The target is a DUF1320 domain-containing protein from Alphaproteobacteria.

Target sequence: MAYADQSAMEKRFKDLELIELTNQDDPHAATVNAAELQVALDDASAEIDAMLGSRYPVPLNPAPAVIERLCCDIARYLLFSGKAPEEVQKRYDDAHKLLKRMATGDVALGSEVVANNTGPTFQAHPLAFNEKELFS

Starting binder sequence: MRQLFSFPLRDLDGLLDQLVRMAERYAREEGYKEIIIEEAEHYPERGLIMVVAKLTDKDGNEDYLRLLAQYDPDEDAFVGNARLFTNR

Computed backbone of the complex, before any changes:
Amino acid sequence: MAYADQSAMEKRFKDLELIELTNQDDPHAATVNAAELQVALDDASAEIDAMLGSRYPVPLNPAPAVIERLCCDIARYLLFSGKAPEEVQKRYDDAHKLLKRMATGDVALGSEVVANNTGPTFQAHPLAFNEKELFS
Amino acid sequence: MRQLFSFPLRDLDGLLDQLVRMAERYAREEGYKEIIIEEAEHYPERGLIMVVAKLTDKDGNEDYLRLLAQYDPDEDAFVGNARLFTNR
């Protein structure tokens, strides 16, 4: 089960972008190719599980809302067949950085997620995250 | 090849014609010898407009140009792009 579905992607990204990304070889497609999208979502979820599995029981259930967002950002990146635009690449890189910090315990996943061996909780802000740096 | 464009909602009846004319202009400017509009459709339940043009160059190669636009309520306009599909 992926951490996000087609509805989550459609709330976050423009429908025409998803149509284009999931139908890159078919100029006549006018709808999102659900099978292509699901592959990307499944692959993104597997990537999250691989990164978090050393610290948390995976798959996460329930998964915090932040995990859905990261799944969407990773899946969007994975749908590009070539070079992704800078903004897409940046979101992917930032998702990986955040997941890595969650796996090391530098950032907590929230009170509903129980880690296998919980260490001290760290704040995301100590690295001076800001919207400009994450999305430039 | 992607082009970003935007059309205000109040001109919806002419929007499809504008996309067709954009495709025709592209074909002329890029030196194609022939353009055939294969699809020009409006999907009102989704706010989506699609034009697909088959472009034939001087050597007989066939490319497809797709213009795809969708209503964006945040911009109160149709926003979209054009993409060229080629096998070269």
């Amino acid at each position: 089960m992926a951490y996000a579905d087609q509805s989550a992607m459609e709330k976050r990204f423009k429908d025409l972008e998803l149509i284009e990304l999931t139908n890159q070889d078919d100029p006549h497609a006018a709808t999102v190719n659900a099978a292509e999208l699901q592959v990307a979502l499944d692959d993104a979820s597997a990537e999250i599980d691989a990164m978090l599995g050393s610290r948390y029981p995976v798959p996460l259930n329930p998964a915090p809302a932040v995990i859905e967002r990261l799944c969407c950002d990773i899946a969007r990146y994975l749908l590009f067949s070539g070079k992704a635009p800078e903004e897409v690449q940046k979101r992917y890189d930032d998702a990986h950085k955040l997941l890595k910090r969650m796996a090391t315990g530098d950032v907590a996943l929230g009170s509903e997620v129980v880690a296998n061996n919980t260490g001290p909780t760290f704040q995301a802000h100590p690295l001076a995250f800001n919207e400009k740096e994450l999305f430039s | 090849m992607r082009q970003l464009f935007s059309f205000p909602l109040r001109d919806l009846d002419g929007l499809l014609d504008q996309l067709v004319r954009m495709a025709e202009r592209y074909a002329r400017e890029e030196g194609y010898k022939e353009i055939i509009i294969e699809e020009a459709e409006h999907y009102p339940e989704r706010g989506l407009i699609m034009v697909v043009a088959k472009l034939t160059d001087k050597d007989g190669n066939e490319d497809y140009l797709r213009l795809l636009a969708q209503y964006d309520p945040d911009e109160d306009a149709f926003v979209g792009n054009a993409r060229l599909f080629t096998n070269r």

All structures and binding effects described here are computed estimates, and only experiments could confirm them.

The first variant carried R to F at position 66, A to S at position 69 and F to A at position 85, and was predicted to be a far poorer binder than its parent, the starting design. It could not be placed reliably on the target. In the parent, R66 formed a salt bridge with target E20 and touched P27, while F85 lay along the target's loop at D25, D26 and P27. A69 only grazed target L16. Losing both a charge pair and a broad aromatic surface may have been too costly, though the mutations could not be judged separately.

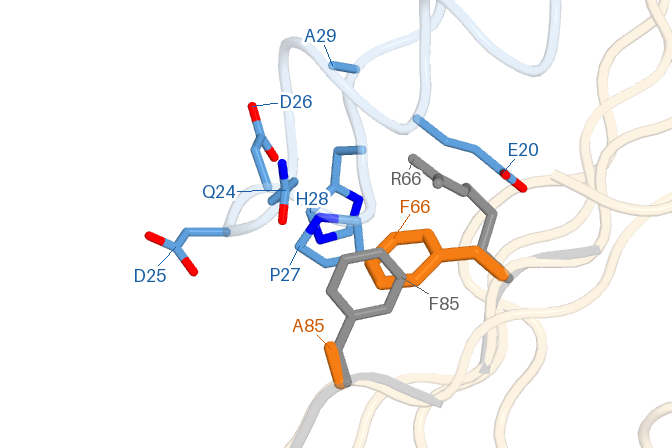
Binder mutations F85A and R66F overlaid on the parent's pose near target E20 and Q24 to A29, with old side chains gray, new ones orange and target residues blue. The close-ups each come from a single predicted structure, whose polar contacts are dashed; some don't hold up in repeat predictions, and the text doesn't count them.

Mutating L to M at position 9, D to N at position 11 and Q to E at position 70 improved predicted binding. Positions 9 and 11 had no steady contact with the target before or after. Q70, on the binder's fourth strand, had hydrogen bonded to target D15 and the backbone of L16. E70 rested against K14, D15 and L16 and accepted hydrogen bonds from the backbone of the latter two, while binder M50 lost touch with target H28. Backbone NH groups near the start of a helix are good partners for a carboxylate, which may have offset the like charge of D15. The gain belonged to the set as a whole, and this variant became the parent.

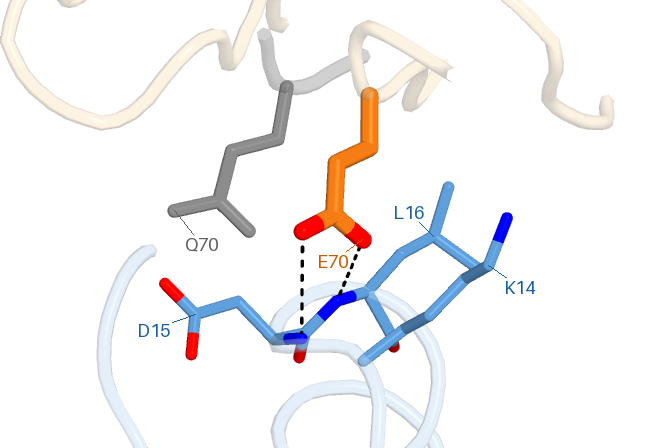
Binder mutation Q70E beside target K14, D15 and L16.

With R to S at position 2, R to K at position 46 and Y to E at position 64, modelled engagement of the target waned sharply, and no dependable pose emerged. The parent's R2 had paired with target E20, R46 had hydrogen bonded from a loop to the backbone of target A30, and Y64 had covered target P27 and H28. Serine cannot form that salt bridge, lysine offers fewer hydrogen-bonding directions than arginine, and glutamate lacks a flat ring. Any of these could have mattered.

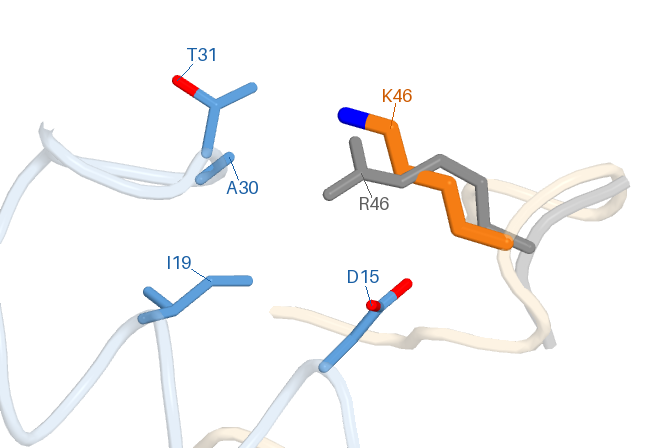
Binder mutation R46K overlaid on the parent's pose near target D15, I19, A30 and T31.

Following F to N at position 85, the binder was predicted to bind far more weakly. The model no longer settled on a convincing complex. Because this mutation came alone, it singled out F85, on the fifth strand, as important. A small polar amide probably could not replace the wide nonpolar face that phenylalanine presented to target D25, D26 and P27.

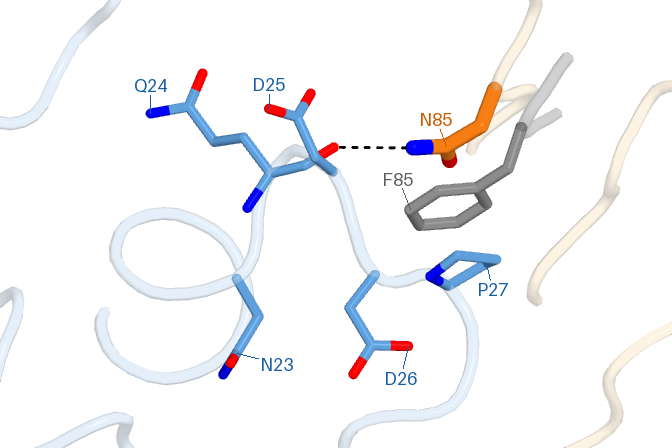
Binder mutation F85N beside the target loop from N23 to P27.

Given R to K at position 46, E to Y at position 70 and F to M at position 85, the next variant was expected to fall far short of the parent. Its position on the target was uncertain. It exchanged the arginine that reached the backbone of target A30, the carboxylate beside the backbone of D15 and L16, and the ring against the target loop. Methionine kept position 85 hydrophobic, but the accompanying mutations left open whether that could have sufficed.

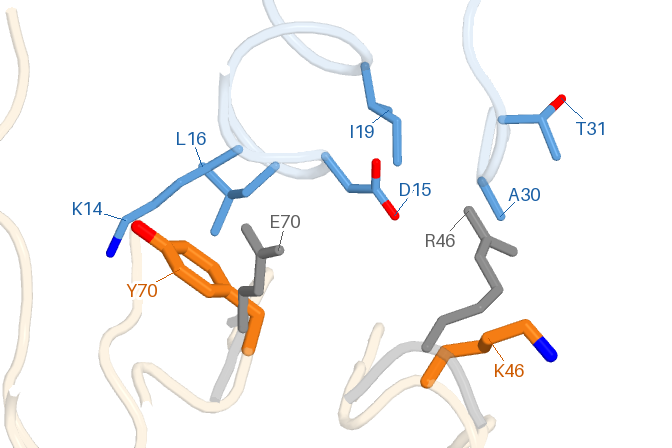
Binder mutations E70Y and R46K overlaid on the parent's pose near target K14, D15, L16, I19, A30 and T31.

Combining R to Y at position 46, Y to H at position 64 and R to I at position 66 presumably made the binder far inferior to the parent. No trustworthy pose was found. The arginines had bonded to the backbone of target A30 and to the side chain of E20, and Y64 had lain over target P27 and H28. A smaller, more polar ring at 64 and a branched, nonpolar residue at 66 may have fitted this surface poorly, as may the tyrosine at 46.

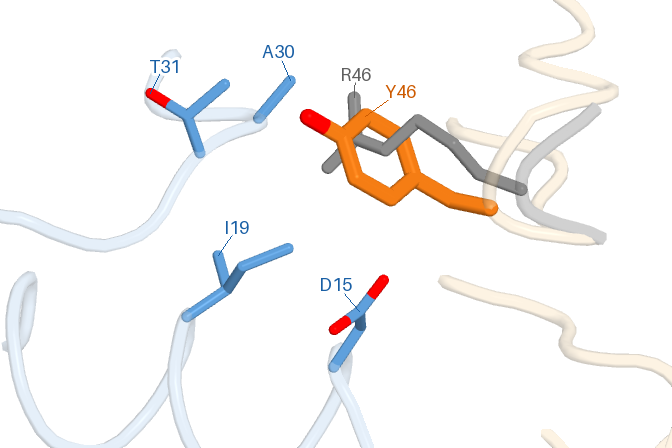
Binder mutation R46Y overlaid on the parent's pose near target D15, I19, A30 and T31.

Against the parent, M to Y at position 50, E to R at position 70 and D to Q at position 72 were predicted to leave a much poorer binder. The complex could not be modelled with confidence. M50 had touched target A30, where a tyrosine might be crowded. Arginine at 70 could in principle pair with target D15, but it cannot accept backbone hydrogen bonds as E70 did. Glutamine at 72 also removed the charge that paired with target K14.

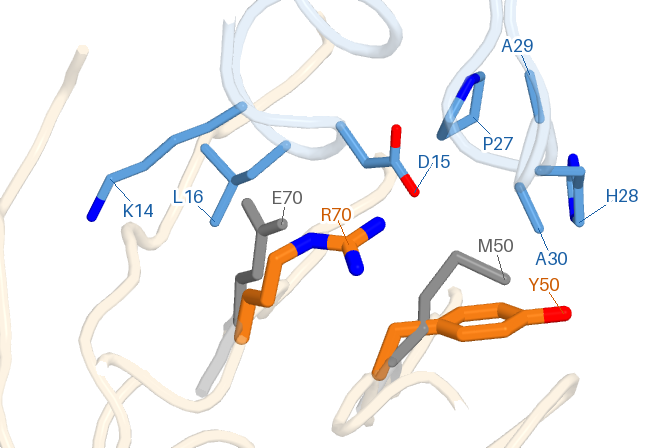
Binder mutations E70R and M50Y overlaid on the parent's pose near target K14 to L16 and P27 to A30.

Mutating N to H at position 81 weakened predicted binding. N81, on the fifth strand, had hydrogen bonded to target E20. H81 kept such a bond and added close contact with target L16 and E20, so the contacts did not explain the decline. Touching more of the target was no guarantee of a better design.

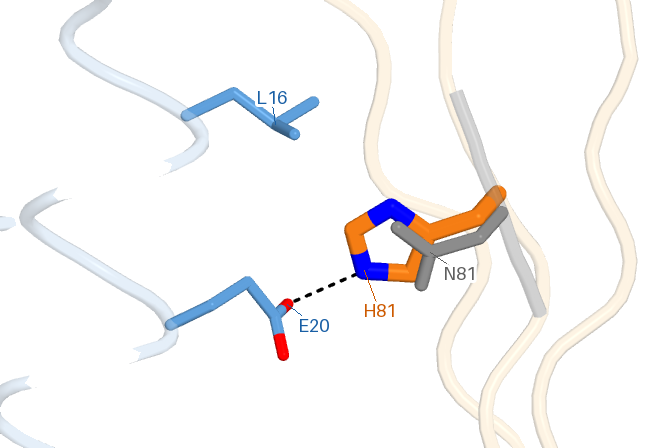
Binder mutation N81H beside target L16 and E20.

With S to P at position 6, P to I at position 8 and L to M at position 68, modelled engagement of the target intensified. Positions 6 and 8, on the first strand, made no steady target contact in either form. In the parent, L68 touched only target L16, whereas M68 spread across L16, I19 and E20. Binder M1 also gained contact with target E20 and Q24, including a backbone-to-backbone hydrogen bond with Q24, while binder R83 lost its bond to that residue's backbone. Methionine's flexible reach plausibly suited the target helix, but moving a proline within the first strand may also have helped. All three mutations were carried forward in the new parent.

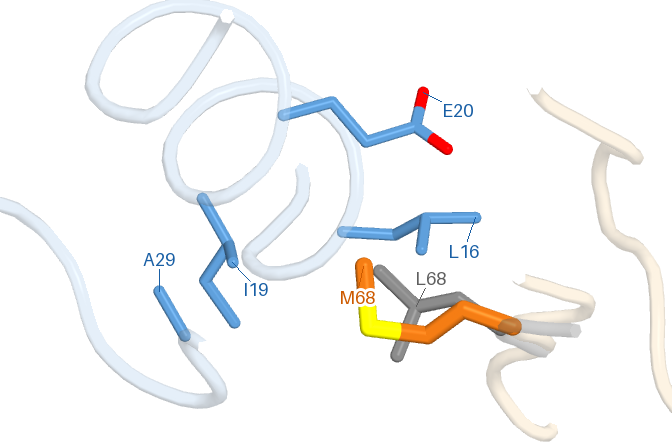
Binder mutation L68M beside target L16, I19, E20 and A29.

Following R to W at position 66, D to P at position 72 and F to Y at position 85, the binder was expected to hold the target far more weakly. It had no well-defined pose. The parent's salt bridges from R66 to target E20 and from D72 to target K14 were no longer possible, and the ring beside target Q24 to P27 acquired a hydroxyl. Proline might also have distorted the end of the binder's fourth strand.

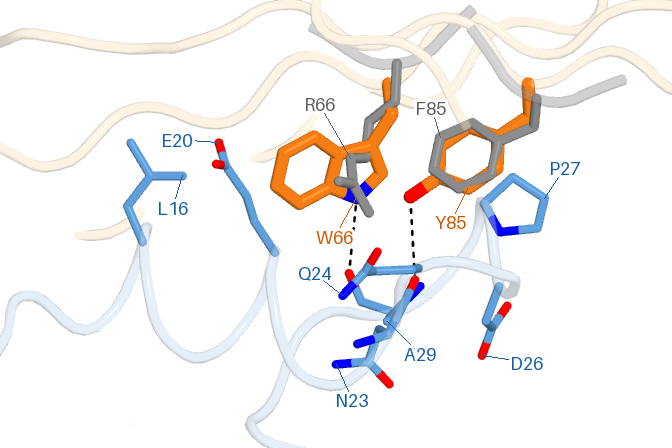
Binder mutations F85Y and R66W near target L16, E20, N23, Q24, D26, P27 and A29.

Given E to R at position 38, M to L at position 50 and R to K at position 83, the variant was predicted to fall well below the parent. E38 had brushed target H28, and R38 made no steady contact. L50 only skimmed target A30, against which M50 had rested. K83 preserved the salt bridge to target E20, but binder M1 lost its contact with E20 and its backbone bond to Q24. These small losses may have added up, though they did not clearly account for so large a drop.

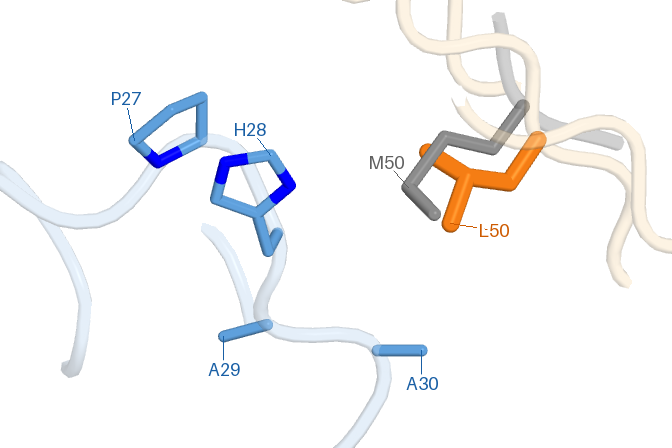
Binder mutation M50L beside target P27, H28, A29 and A30.

Together, E to Q at position 39, V to P at position 52 and F to E at position 85 presumably made the binder far inferior to the parent. The model gave no reliable arrangement of the two chains. All three positions had faced the target loop, with E39 hydrogen bonding to H28, V52 touching P27 and F85 spanning Q24 to P27. Proline could have disrupted the binder's third strand, and glutamate at 85 would have brought negative charge toward target D25 and D26.

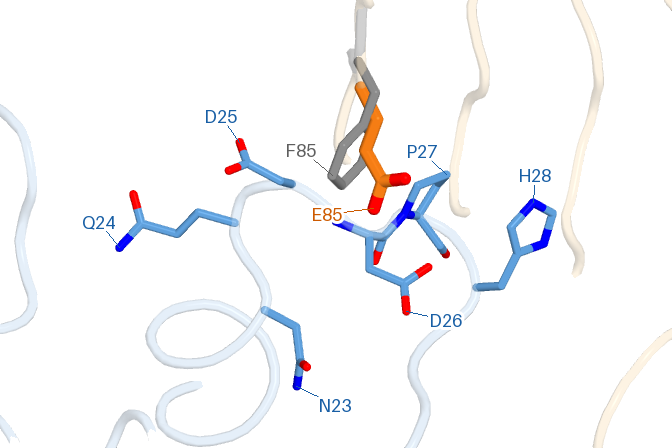
Binder mutation F85E overlaid on the parent's pose near target N23 to H28.

Against the parent, R to M at position 83 was predicted to leave binding about unchanged. R83 had formed a salt bridge with target E20, which M83 hardly reached. Binder R66 lost its own salt bridge to E20 and M68 lost contact with that residue, while binder V52 gained contact with target H28. These charge pairs therefore seemed less important than they looked. The parent was retained.

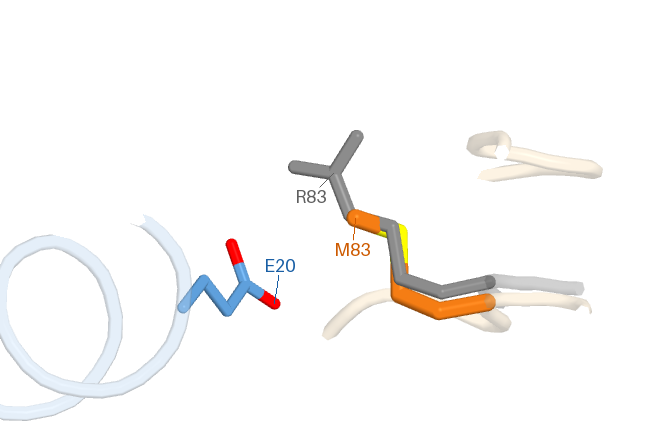
Binder mutation R83M beside target E20.

Mutating M to V at position 68 greatly weakened predicted binding. V68 touched only target L16, giving up the contacts that M68 had made with I19 and E20. Both side chains are hydrophobic, so the likely difference was reach, with the short, branched valine unable to span the gap to the target helix.

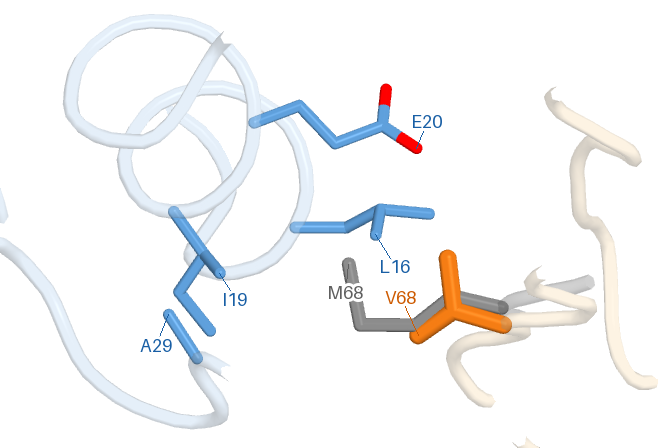
Binder mutation M68V beside target L16, I19, E20 and A29.

With R to Q at position 66, computed engagement of the target grew stronger. The salt bridge to target E20 gave way to a hydrogen bond from Q66 to the backbone of target P27. Binder R83 gained bonds to the backbone of target E20 and N23, although M1 and M68 lost contact with E20 and M1 lost its backbone bond to Q24. A neutral amide may have secured the loop while relieving the crowding of positive charges around E20. The phenylalanine, isoleucine and tryptophan tried earlier at 66, always with other mutations, lacked that amide. This variant became the parent.

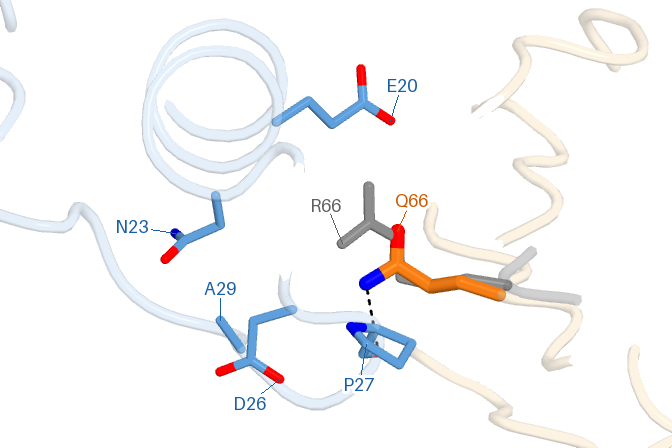
Binder mutation R66Q near target E20, N23, D26, P27 and A29.

Following M to V at position 1, L to W at position 48 and Y to L at position 64, the binder was predicted to bind much more weakly. No credible pose remained. M1 had touched target Q24, L48 had lightly brushed target L16, I19 and A30, and Y64 had covered target P27 and H28. Tryptophan may have overfilled the space at 48, while leucine removed the ring at 64.

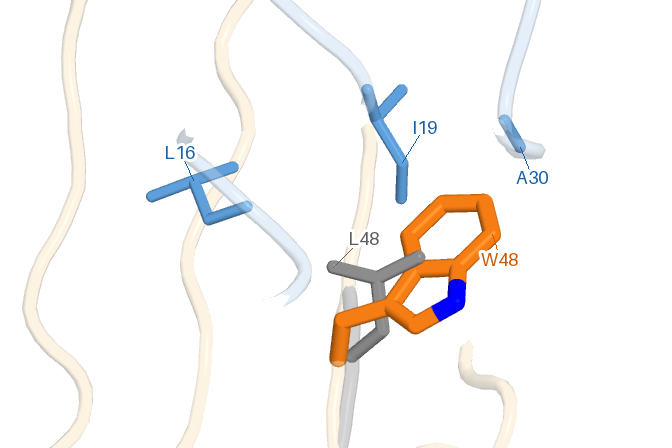
Binder mutation L48W overlaid on the parent's pose near target L16, I19 and A30.

Given Y to R at position 64, R to H at position 83 and F to Y at position 85, the variant was expected to trail the parent by a wide margin. R64 kept contact with target P27 but lost H28. H83 still touched target E20 but lacked the arginine's bonds to the backbone of E20 and N23, and Y85 no longer reached target Q24. New contacts from binder M50 to H28 and from Q66 to P27 apparently did not compensate.

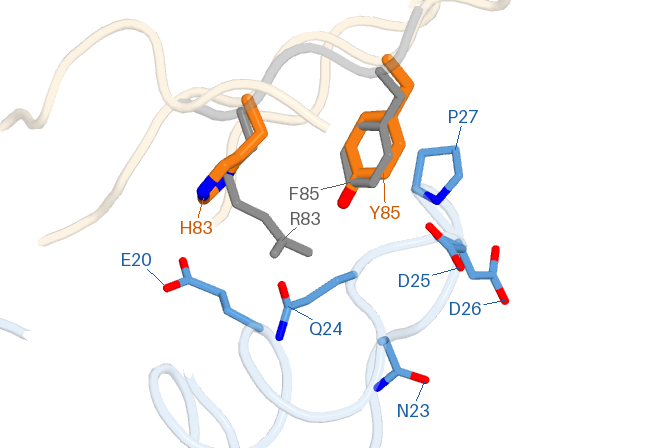
Binder mutations F85Y and R83H near target E20 and N23 to P27.

Combining E to M at position 39, R to I at position 46 and F to Y at position 85 presumably made the binder much inferior to the parent. M39 touched target H28 without the hydrogen bond of E39, I46 lacked the bond to the backbone of target A30, and Y85 again missed target Q24. Binder E38 picked up a hydrogen bond to H28, and M50 reached H28 and A29. However, binder M1 lost contact with Q24, N81 no longer rested against E20, and R83 lost its bond to the E20 backbone. The grip along the target's helix and loop seemed to have loosened overall.

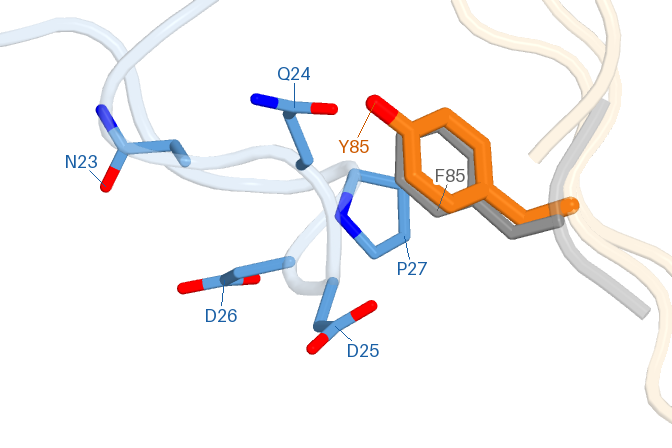
Binder mutation F85Y beside the target loop from N23 to P27.

The best design overall was the variant that introduced Q66, which also carried P6, I8, M9, N11, M68 and E70. It was predicted to bind far better than the starting design, with a confidently modelled interface.

Final binder sequence: MRQLFPFIMRNLDGLLDQLVRMAERYAREEGYKEIIIEEAEHYPERGLIMVVAKLTDKDGNEDYLQLMAEYDPDEDAFVGNARLFTNR

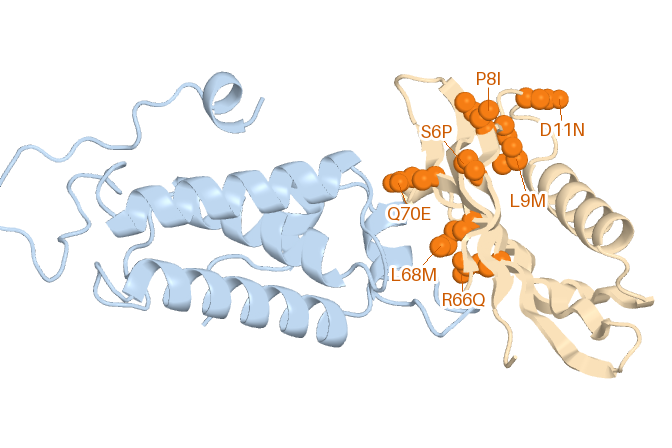
The whole final complex, with the target pale blue, the binder pale orange and side chains that differ from the start shown as orange spheres.

The predictions favored a binder whose sheet covered both the target's helix at D15 to E20 and the loop that follows it. Single mutations gave the clearest guidance: phenylalanine at binder position 85 against target Q24 to P27, a long hydrophobic residue such as methionine at 68 against L16 and I19, glutamine at 66 bonding to the backbone of P27, and asparagine rather than histidine at 81 beside E20. Salt bridges to E20 from positions 66 and 83 appeared dispensable, although R83 made backbone hydrogen bonds in the final design.

Evidence from combined mutations was less direct. It favored keeping binder Y64 over target P27 and H28, E39 bonded to H28, R46 and M50 at A30, V52 at P27, E70 at the backbone of L16, and D72 paired with K14. The predictions argued against shortening position 68 or replacing F85, since even tyrosine there appeared only in much poorer variants. More tentatively, they discouraged bulky aromatics at 48, 50 and 66, prolines at 52 and 72, and mutating several established contact residues at once.